The surface this binder covers is formed by two helices and their neighbouring loops, with arginines at one end, lysines at the other, and a strip of small hydrophobic and polar side chains between them. It belongs to a dinitrogenase iron-molybdenum cofactor biosynthesis domain-containing protein from Alicyclobacillus sp. SO9. The binder is a 64-residue minibinder that meets it with two helices of its own.

Target sequence: MQHMKIAAVIGTDNTTIRPLVEGPVIRIRDTETGEQTELENPGVKAVRGRRIAVVQEMLKHNVDVVIAPPTTFCSHSYQVARQKGIRFWNLESGTKWDDAWKADIPDASAFDTEIAPERLASHHHHH

Starting binder: QPQPLDEEDEEFLFYYLWVLLNKSNLSEEEKQELFDQMMKYVSQMIDAGMSLEEIKAELRRLVQ

Predicted structure:
Amino acid sequence: MQHMKIAAVIGTDNTTIRPLVEGPVIRIRDTETGEQTELENPGVKAVRGRRIAVVQEMLKHNVDVVIAPPTTFCSHSYQVARQKGIRFWNLESGTKWDDAWKADIPDASAFDTEIAPERLASHHHHH
Amino acid sequence: QPQPLDEEDEEFLFYYLWVLLNKSNLSEEEKQELFDQMMKYVSQMIDAGMSLEEIKAELRRLVQ
Repeated sequence: MQHMKIAAVIGTDNTTIRPLVEGPVIRIRDTETGEQTELENPGVKAVRGRRIAVVQEMLKHNVDVVIAPPTTFCSHSYQVARQKGIRFWNLESGTKWDDAWKADIPDASAFDTEIAPERLASHHHHH
Repeated sequence: QPQPLDEEDEEFLFYYLWVLLNKSNLSEEEKQELFDQMMKYVSQMIDAGMSLEEIKAELRRLVQ
């Protein structure tokens, strides 16, 4: 059985999986041991480069898979994650952490290596 | 227009920094530490009104 660490950013409701910079907590579950850890999400502080900082924090903790509902990644944070070998669990918007784990967890080879472009966030929202 | 760079340009600059560091011979720990330090420097250069190309050139010089 492959050991994997699967992470998501969790919103302020402590349950809904959110985009990388829209929740105070990174939650990681180890598929071999079942242990969960929580990290303070560096992406919520008012600092530029926030999404890439979140990805770097996940990599520091040896995350293998990120749960990625639509708009979780922008193009640049996605490229960083992809280039470092992170796989993506492409679930739907509004997925709750506990509900994700009720599904059969595929082995590492079954997670997606890419995110479809229409699922990536756009930054161009100026008025 | 010559105001601050837009969000996409700013995100690109941090991605560009990441790329430069990952081409280096530094250890993963050193890359992470330097990335954290240089994020502040990139932010300062953006605040100073430097152009996208000026910031890229400065990053290339510093990361070598």

Every structure here, and every gain, loss or lack of effect, is estimated by computation rather than measured. Each mutant is built on the baseline, meaning the best design so far, and is compared with it. Changes are always in the binder.

The first mutant combines E8Y and D47Q. E8, on the binder's first helix, rests against target H124, while D47, on the second, forms a salt bridge with target R48. Predicted binding is reduced, and the baseline stays. The model cannot place this mutant reliably, so its contacts are unknown. Glutamine cannot offer the arginine a negative charge, which may matter, but the tyrosine could be just as responsible.

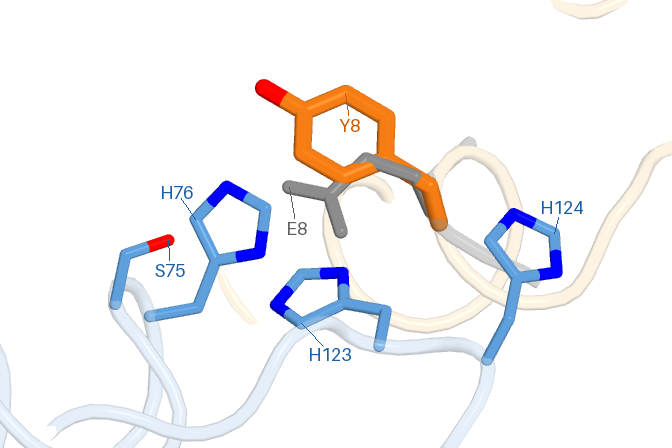
E8Y near target H76, H123 and H124, with the old side chain in gray, the new one in orange and target residues in blue. Here and below, any dashes link polar atoms that lie close in one sampled model; some don't hold up in repeat predictions, and the text doesn't count them.

F14N and I46E alter residues that approach one target loop from different helices: F14 lies against R48 and G49, and I46 against R48. This is a much poorer predicted binder, with no dependable pose. Arginine has a hydrocarbon stem as well as a charged tip, and making both neighbours polar plausibly strips away its nonpolar packing.

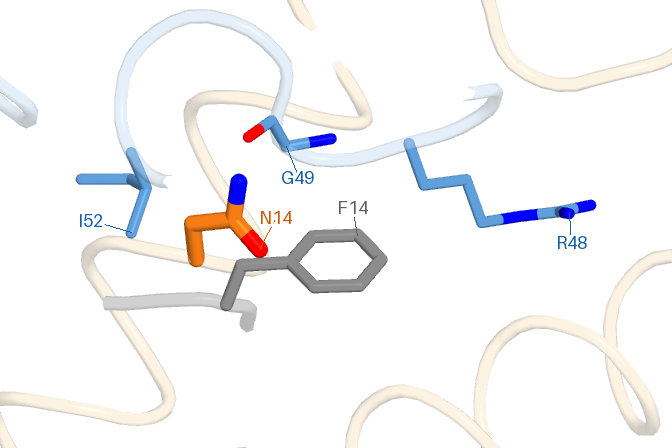
F14N beside target R48, G49 and I52.

M39Q replaces a second-helix methionine that sits on target G49 and A53. Predicted binding is essentially unchanged, and the change is not kept. The glutamine hydrogen-bonds to the backbone of target R48, so a polar contact seems to make up for the lost packing without adding anything.

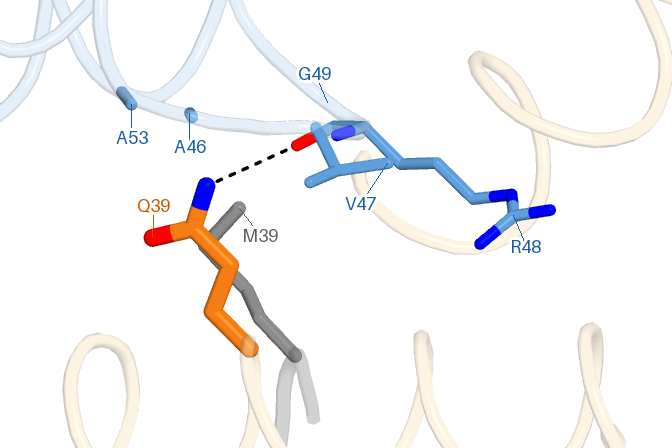
M39Q with target R48, G49 and A53.

Y15I comes with N22D. Y15 lies across target H76, Q79 and V80 and hydrogen-bonds to Q83, while N22 hydrogen-bonds to target K84. Predicted affinity falls, and the mutant's position on the target is uncertain. Isoleucine has neither the reach nor the hydroxyl of tyrosine, a possible cost that cannot be separated from the effect of the aspartate.

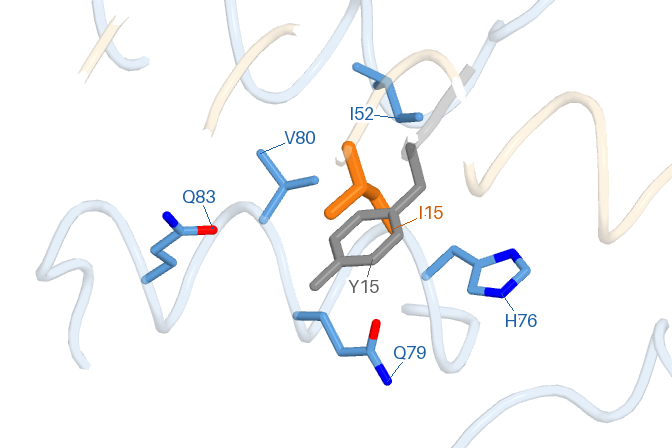
Y15I among target H76, Q79, V80 and Q83.

E11K and D36Y each replace an acid. E11 pairs with target R51 and touches H76, and D36 pairs with target K60. Predicted binding is sharply reduced. No trustworthy complex emerges, but the changes remove the negative partner from both salt bridges and may bring a positive charge close to R51.

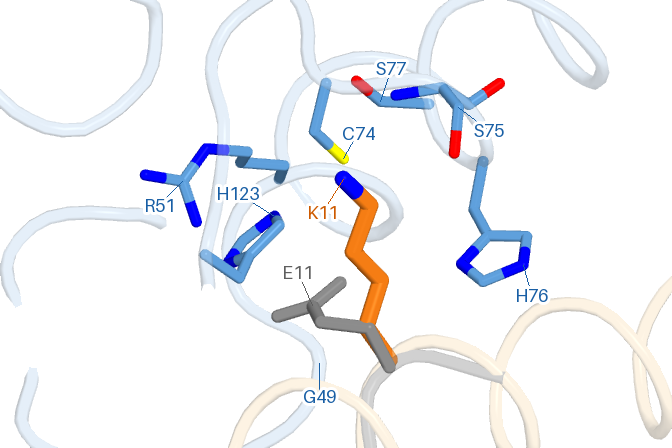
E11K, laid onto the earlier design's pose, near target R51, C74 and H76.

S43N lengthens a second-helix side chain that only grazes target R48. The mutant is a better predicted binder and becomes the baseline. N43 both hydrogen-bonds to R48 and packs against it, probably because the amide reaches where the short serine hydroxyl could not. Elsewhere, binder E8 loses its contact with target H124.

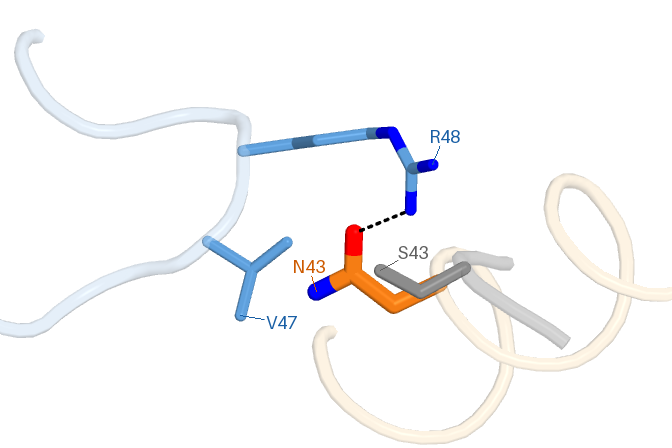
S43N next to target V47 and R48.

Next come E8R and D47E. In this baseline E8 leans on target H123, and D47 still pairs with target R48. Predicted affinity falls steeply, and no pose can be trusted. D47E keeps its charge while adding length, whereas E8R reverses a charge near a basic surface. The reversal is an easy suspect, but the salt bridge could also depend on aspartate's shorter reach.

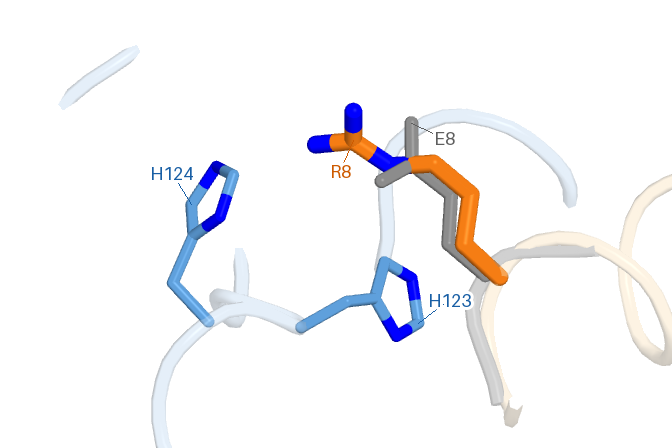
E8R beside target H123 and H124.

E11K now appears alone. Here E11 makes only glancing contact with target G49, R50, R51, I52, C74 and H76. The result is a far poorer predicted binder that the model cannot dock with confidence. Lysine is thus enough to do the damage, likely through repulsion from the nearby arginines. A residue with little direct contact can still be sensitive to charge.

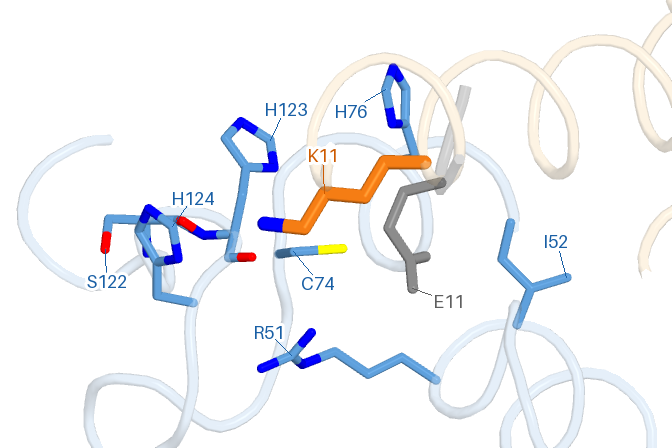
E11K, placed on the earlier design's pose, with target R51, I52, C74 and H76.

F14Y and N43V return to the target's R48 loop, where F14 covers R48 and G49 and N43 packs on and hydrogen-bonds to R48. Predicted binding is greatly reduced, leaving the pose unresolved. A valine side chain cannot make that hydrogen bond, and tyrosine's added hydroxyl may be hard to fit against the loop. Either could account for the loss.

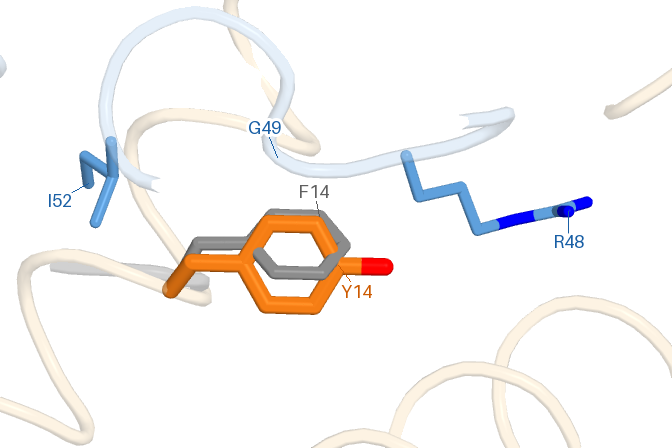
F14Y against target R48, G49 and I52.

F12Y and F14R change neighbouring rings on the first helix, F12 against target H76 and F14 against target R48 and G49. Predicted affinity drops a long way, again without a reliable structure. An arginine at 14 would face the target's own arginine, which seems more disruptive than a hydroxyl at 12, though neither is tested alone.

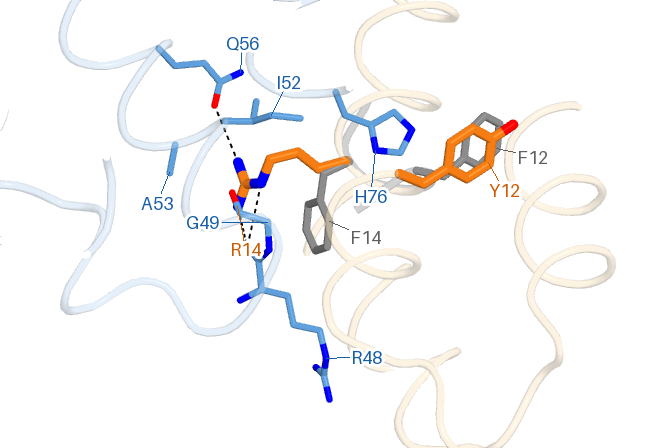
F14R and F12Y with target R48, G49, I52 and H76.

In Y15L with I46V, the residues replaced are the tyrosine spanning target H76, Q79, V80 and Q83 and the isoleucine on target R48. This mutant is a much poorer predicted binder, and its placement is unclear. Both replacements are hydrophobic but smaller, suggesting that shape and reach count along with greasiness.

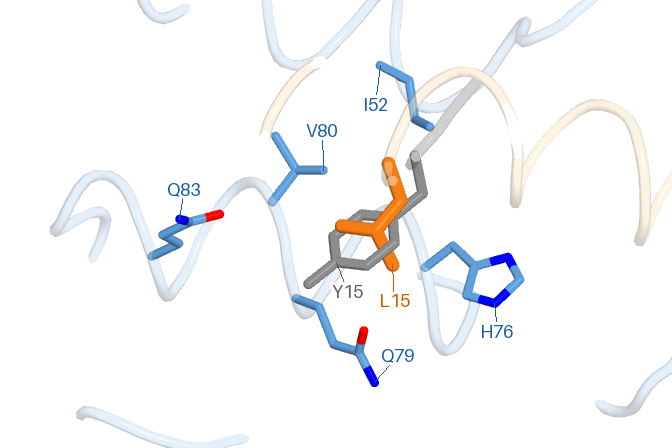
Y15L near target H76, Q79, V80 and Q83.

E10Y acts alone on a first-helix glutamate that lies along target R48 and forms a salt bridge with it. Predicted binding is heavily reduced, and the model finds no convincing pose. Tyrosine can stack on arginine in principle, but here it apparently cannot substitute for the charge pair.

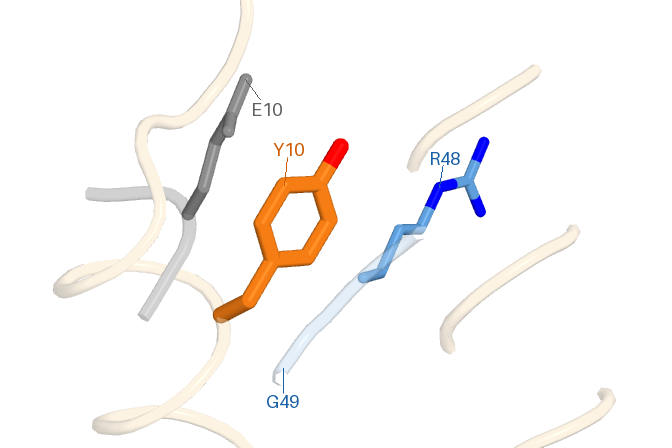
E10Y beside target R48 and G49.

W18F and N22E sit one helical turn apart. W18 rests on target V80, Q83 and K84, while N22 now only brushes K84. Predicted affinity rises markedly, and both changes enter the baseline. F18 contacts the same residues with a smaller ring, and E22 lies along K84 and forms a salt bridge to it. That bridge is an appealing explanation, although a better fit of the ring may contribute too.

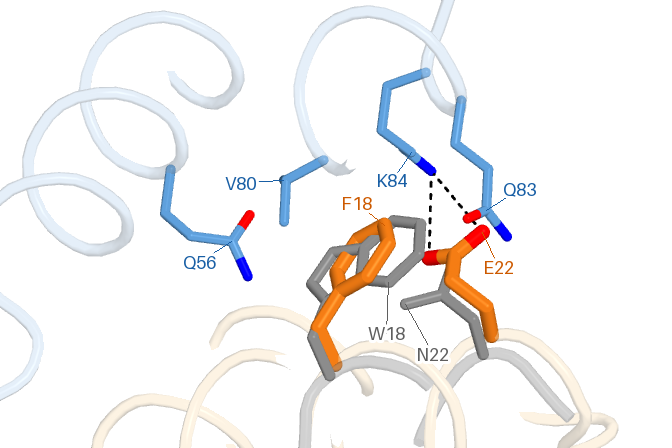
W18F and N22E with target Q56, V80, Q83 and K84.

E22D and E28A probe the acids around target K84. E22 packs on the lysine and pairs with it, and E28 pairs with it from the second helix. Predicted binding is strongly reduced. D22 keeps the salt bridge but loses the packing, and A28 makes no lasting contact. Binder F18 also shifts from target Q83 to Q56, and binder K31 is no longer close to K84. Even with that like-charge approach relieved, a lone short acid seems a poor replacement for the glutamate pair.

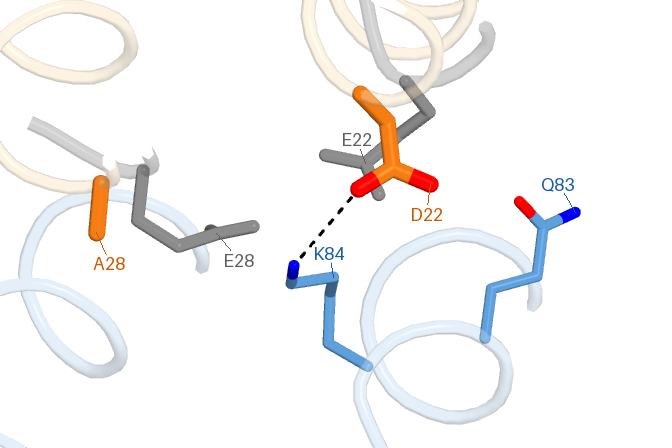
E22D and E28A near target Q83 and K84.

Q32F and V42I are both on the second helix, where Q32 touches target K60 and V42 has no consistent contact with the target. Predicted binding is improved, and the pair is carried forward. F32 spreads over target Q56, L59 and K60, while I42 still makes no stable contact. The ring's broader nonpolar footprint is the likelier cause, but I42 could help indirectly through the binder's own packing.

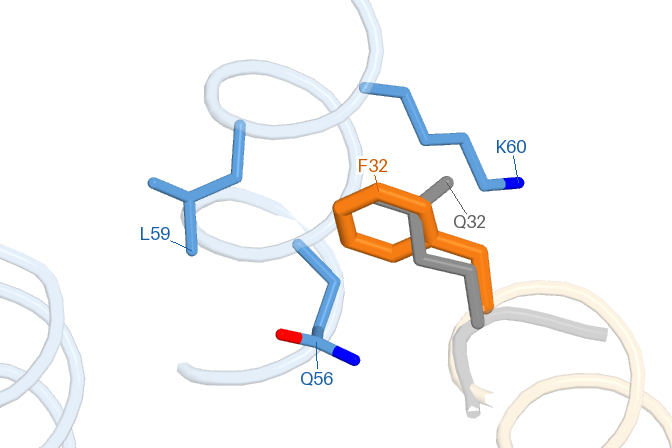
Q32F against target Q56, L59 and K60.

Q3P changes a loop residue that does not engage the target, and its companion E11N changes the glutamate that skims target R51, I52, C74 and H76. Predicted affinity holds about level, so the baseline is retained. P3 stays off the interface, and N11 touches and hydrogen-bonds to target H123. Set beside E11K, this suggests that position 11 can do without a negative charge but does not tolerate a positive one.

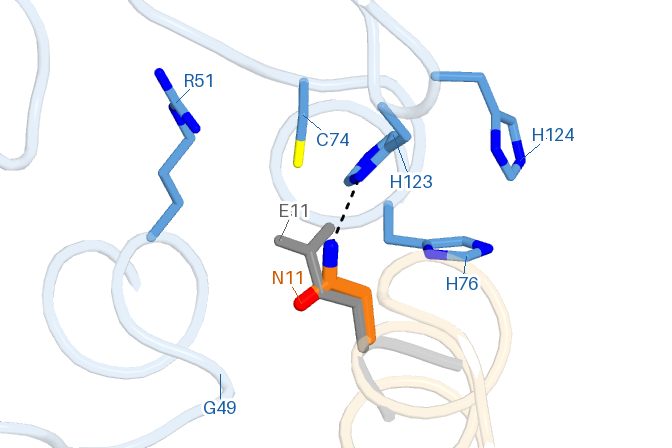
E11N with target R51, H76, H123 and H124.

I46M swaps the branched side chain on target R48 for a flexible, unbranched one. It is a far poorer predicted binder. M46 still packs against R48, so the contacts do not explain the drop. Isoleucine's particular shape may matter, which would also fit the losses in the mutants carrying valine or glutamate here.

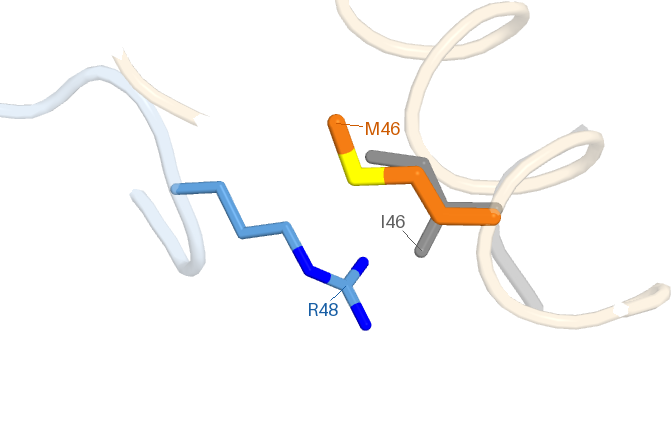
I46M beside target R48.

F12H and D36R replace the ring on target H76 and the acid paired with target K60. Predicted binding is about the same, and neither is adopted. H12 keeps only a faint contact with H76, and R36 has no persistent partner on the target. Both original contacts appear dispensable in this baseline, a reminder that salt bridges differ widely in value.

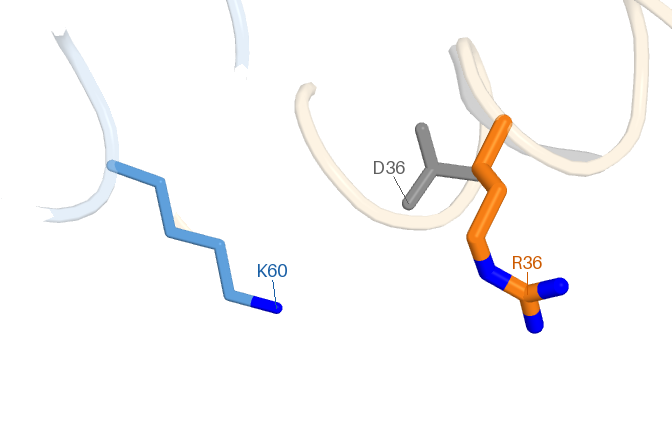
D36R near target K60.

Y15D and E22S alter the tyrosine lying on target H76, Q79 and V80 and the glutamate that packs and pairs with target K84. Predicted affinity falls sharply, with no credible pose to inspect. Aspartate would put a charge on a partly nonpolar patch, and serine cannot form the salt bridge, so both may contribute.

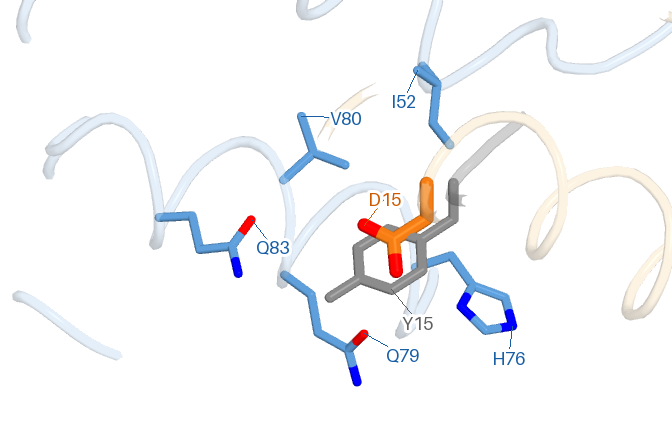
Y15D among target H76, Q79, V80 and Q83.

The best design overall carries W18F, N22E, Q32F, V42I and S43N. It is a much better predicted binder than the starting design, and its interface is modelled with confidence.

Final binder: QPQPLDEEDEEFLFYYLFVLLEKSNLSEEEKFELFDQMMKYINQMIDAGMSLEEIKAELRRLVQ

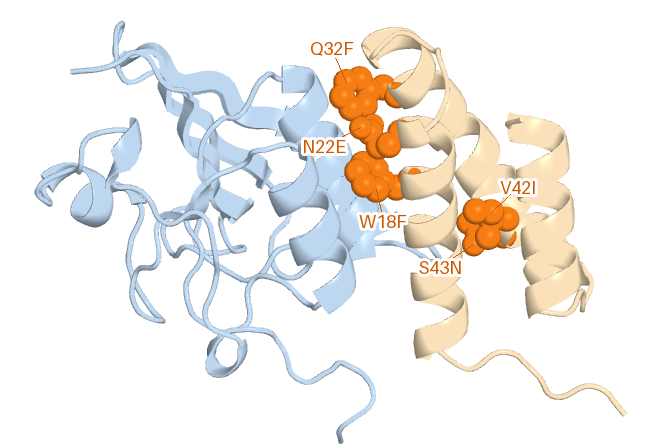
The whole final complex, with the target in pale blue, the binder in pale orange and side chains that differ from the start as orange spheres.

The predictions favor a binder that holds a basic target residue at each end of the site. Target R48 is best surrounded by acids at binder positions 10 and 47, an asparagine at 43, and nonpolar packing from F14 and I46. Single changes support E10, N43 and I46 directly, while the case for F14 and D47 rests on paired changes. At the other end, target K84 is best served by glutamates at 22 and 28.

Between these anchors, the predictions favor aromatic rings: Y15 over target H76, Q79 and V80, F18 over V80, Q83 and K84, and F32 over Q56, L59 and K60, each judged only alongside another change. Binder F35 covers target I52 and Q56 but is never varied. Positions 12, 36 and 39 show some freedom, and 11 accepts a neutral amide. The predictions argue against positive charge facing the target's arginines, against losing the acid at 10 or weakening those around K84, and against assuming that a similar side chain will do at 14, 15 or 46.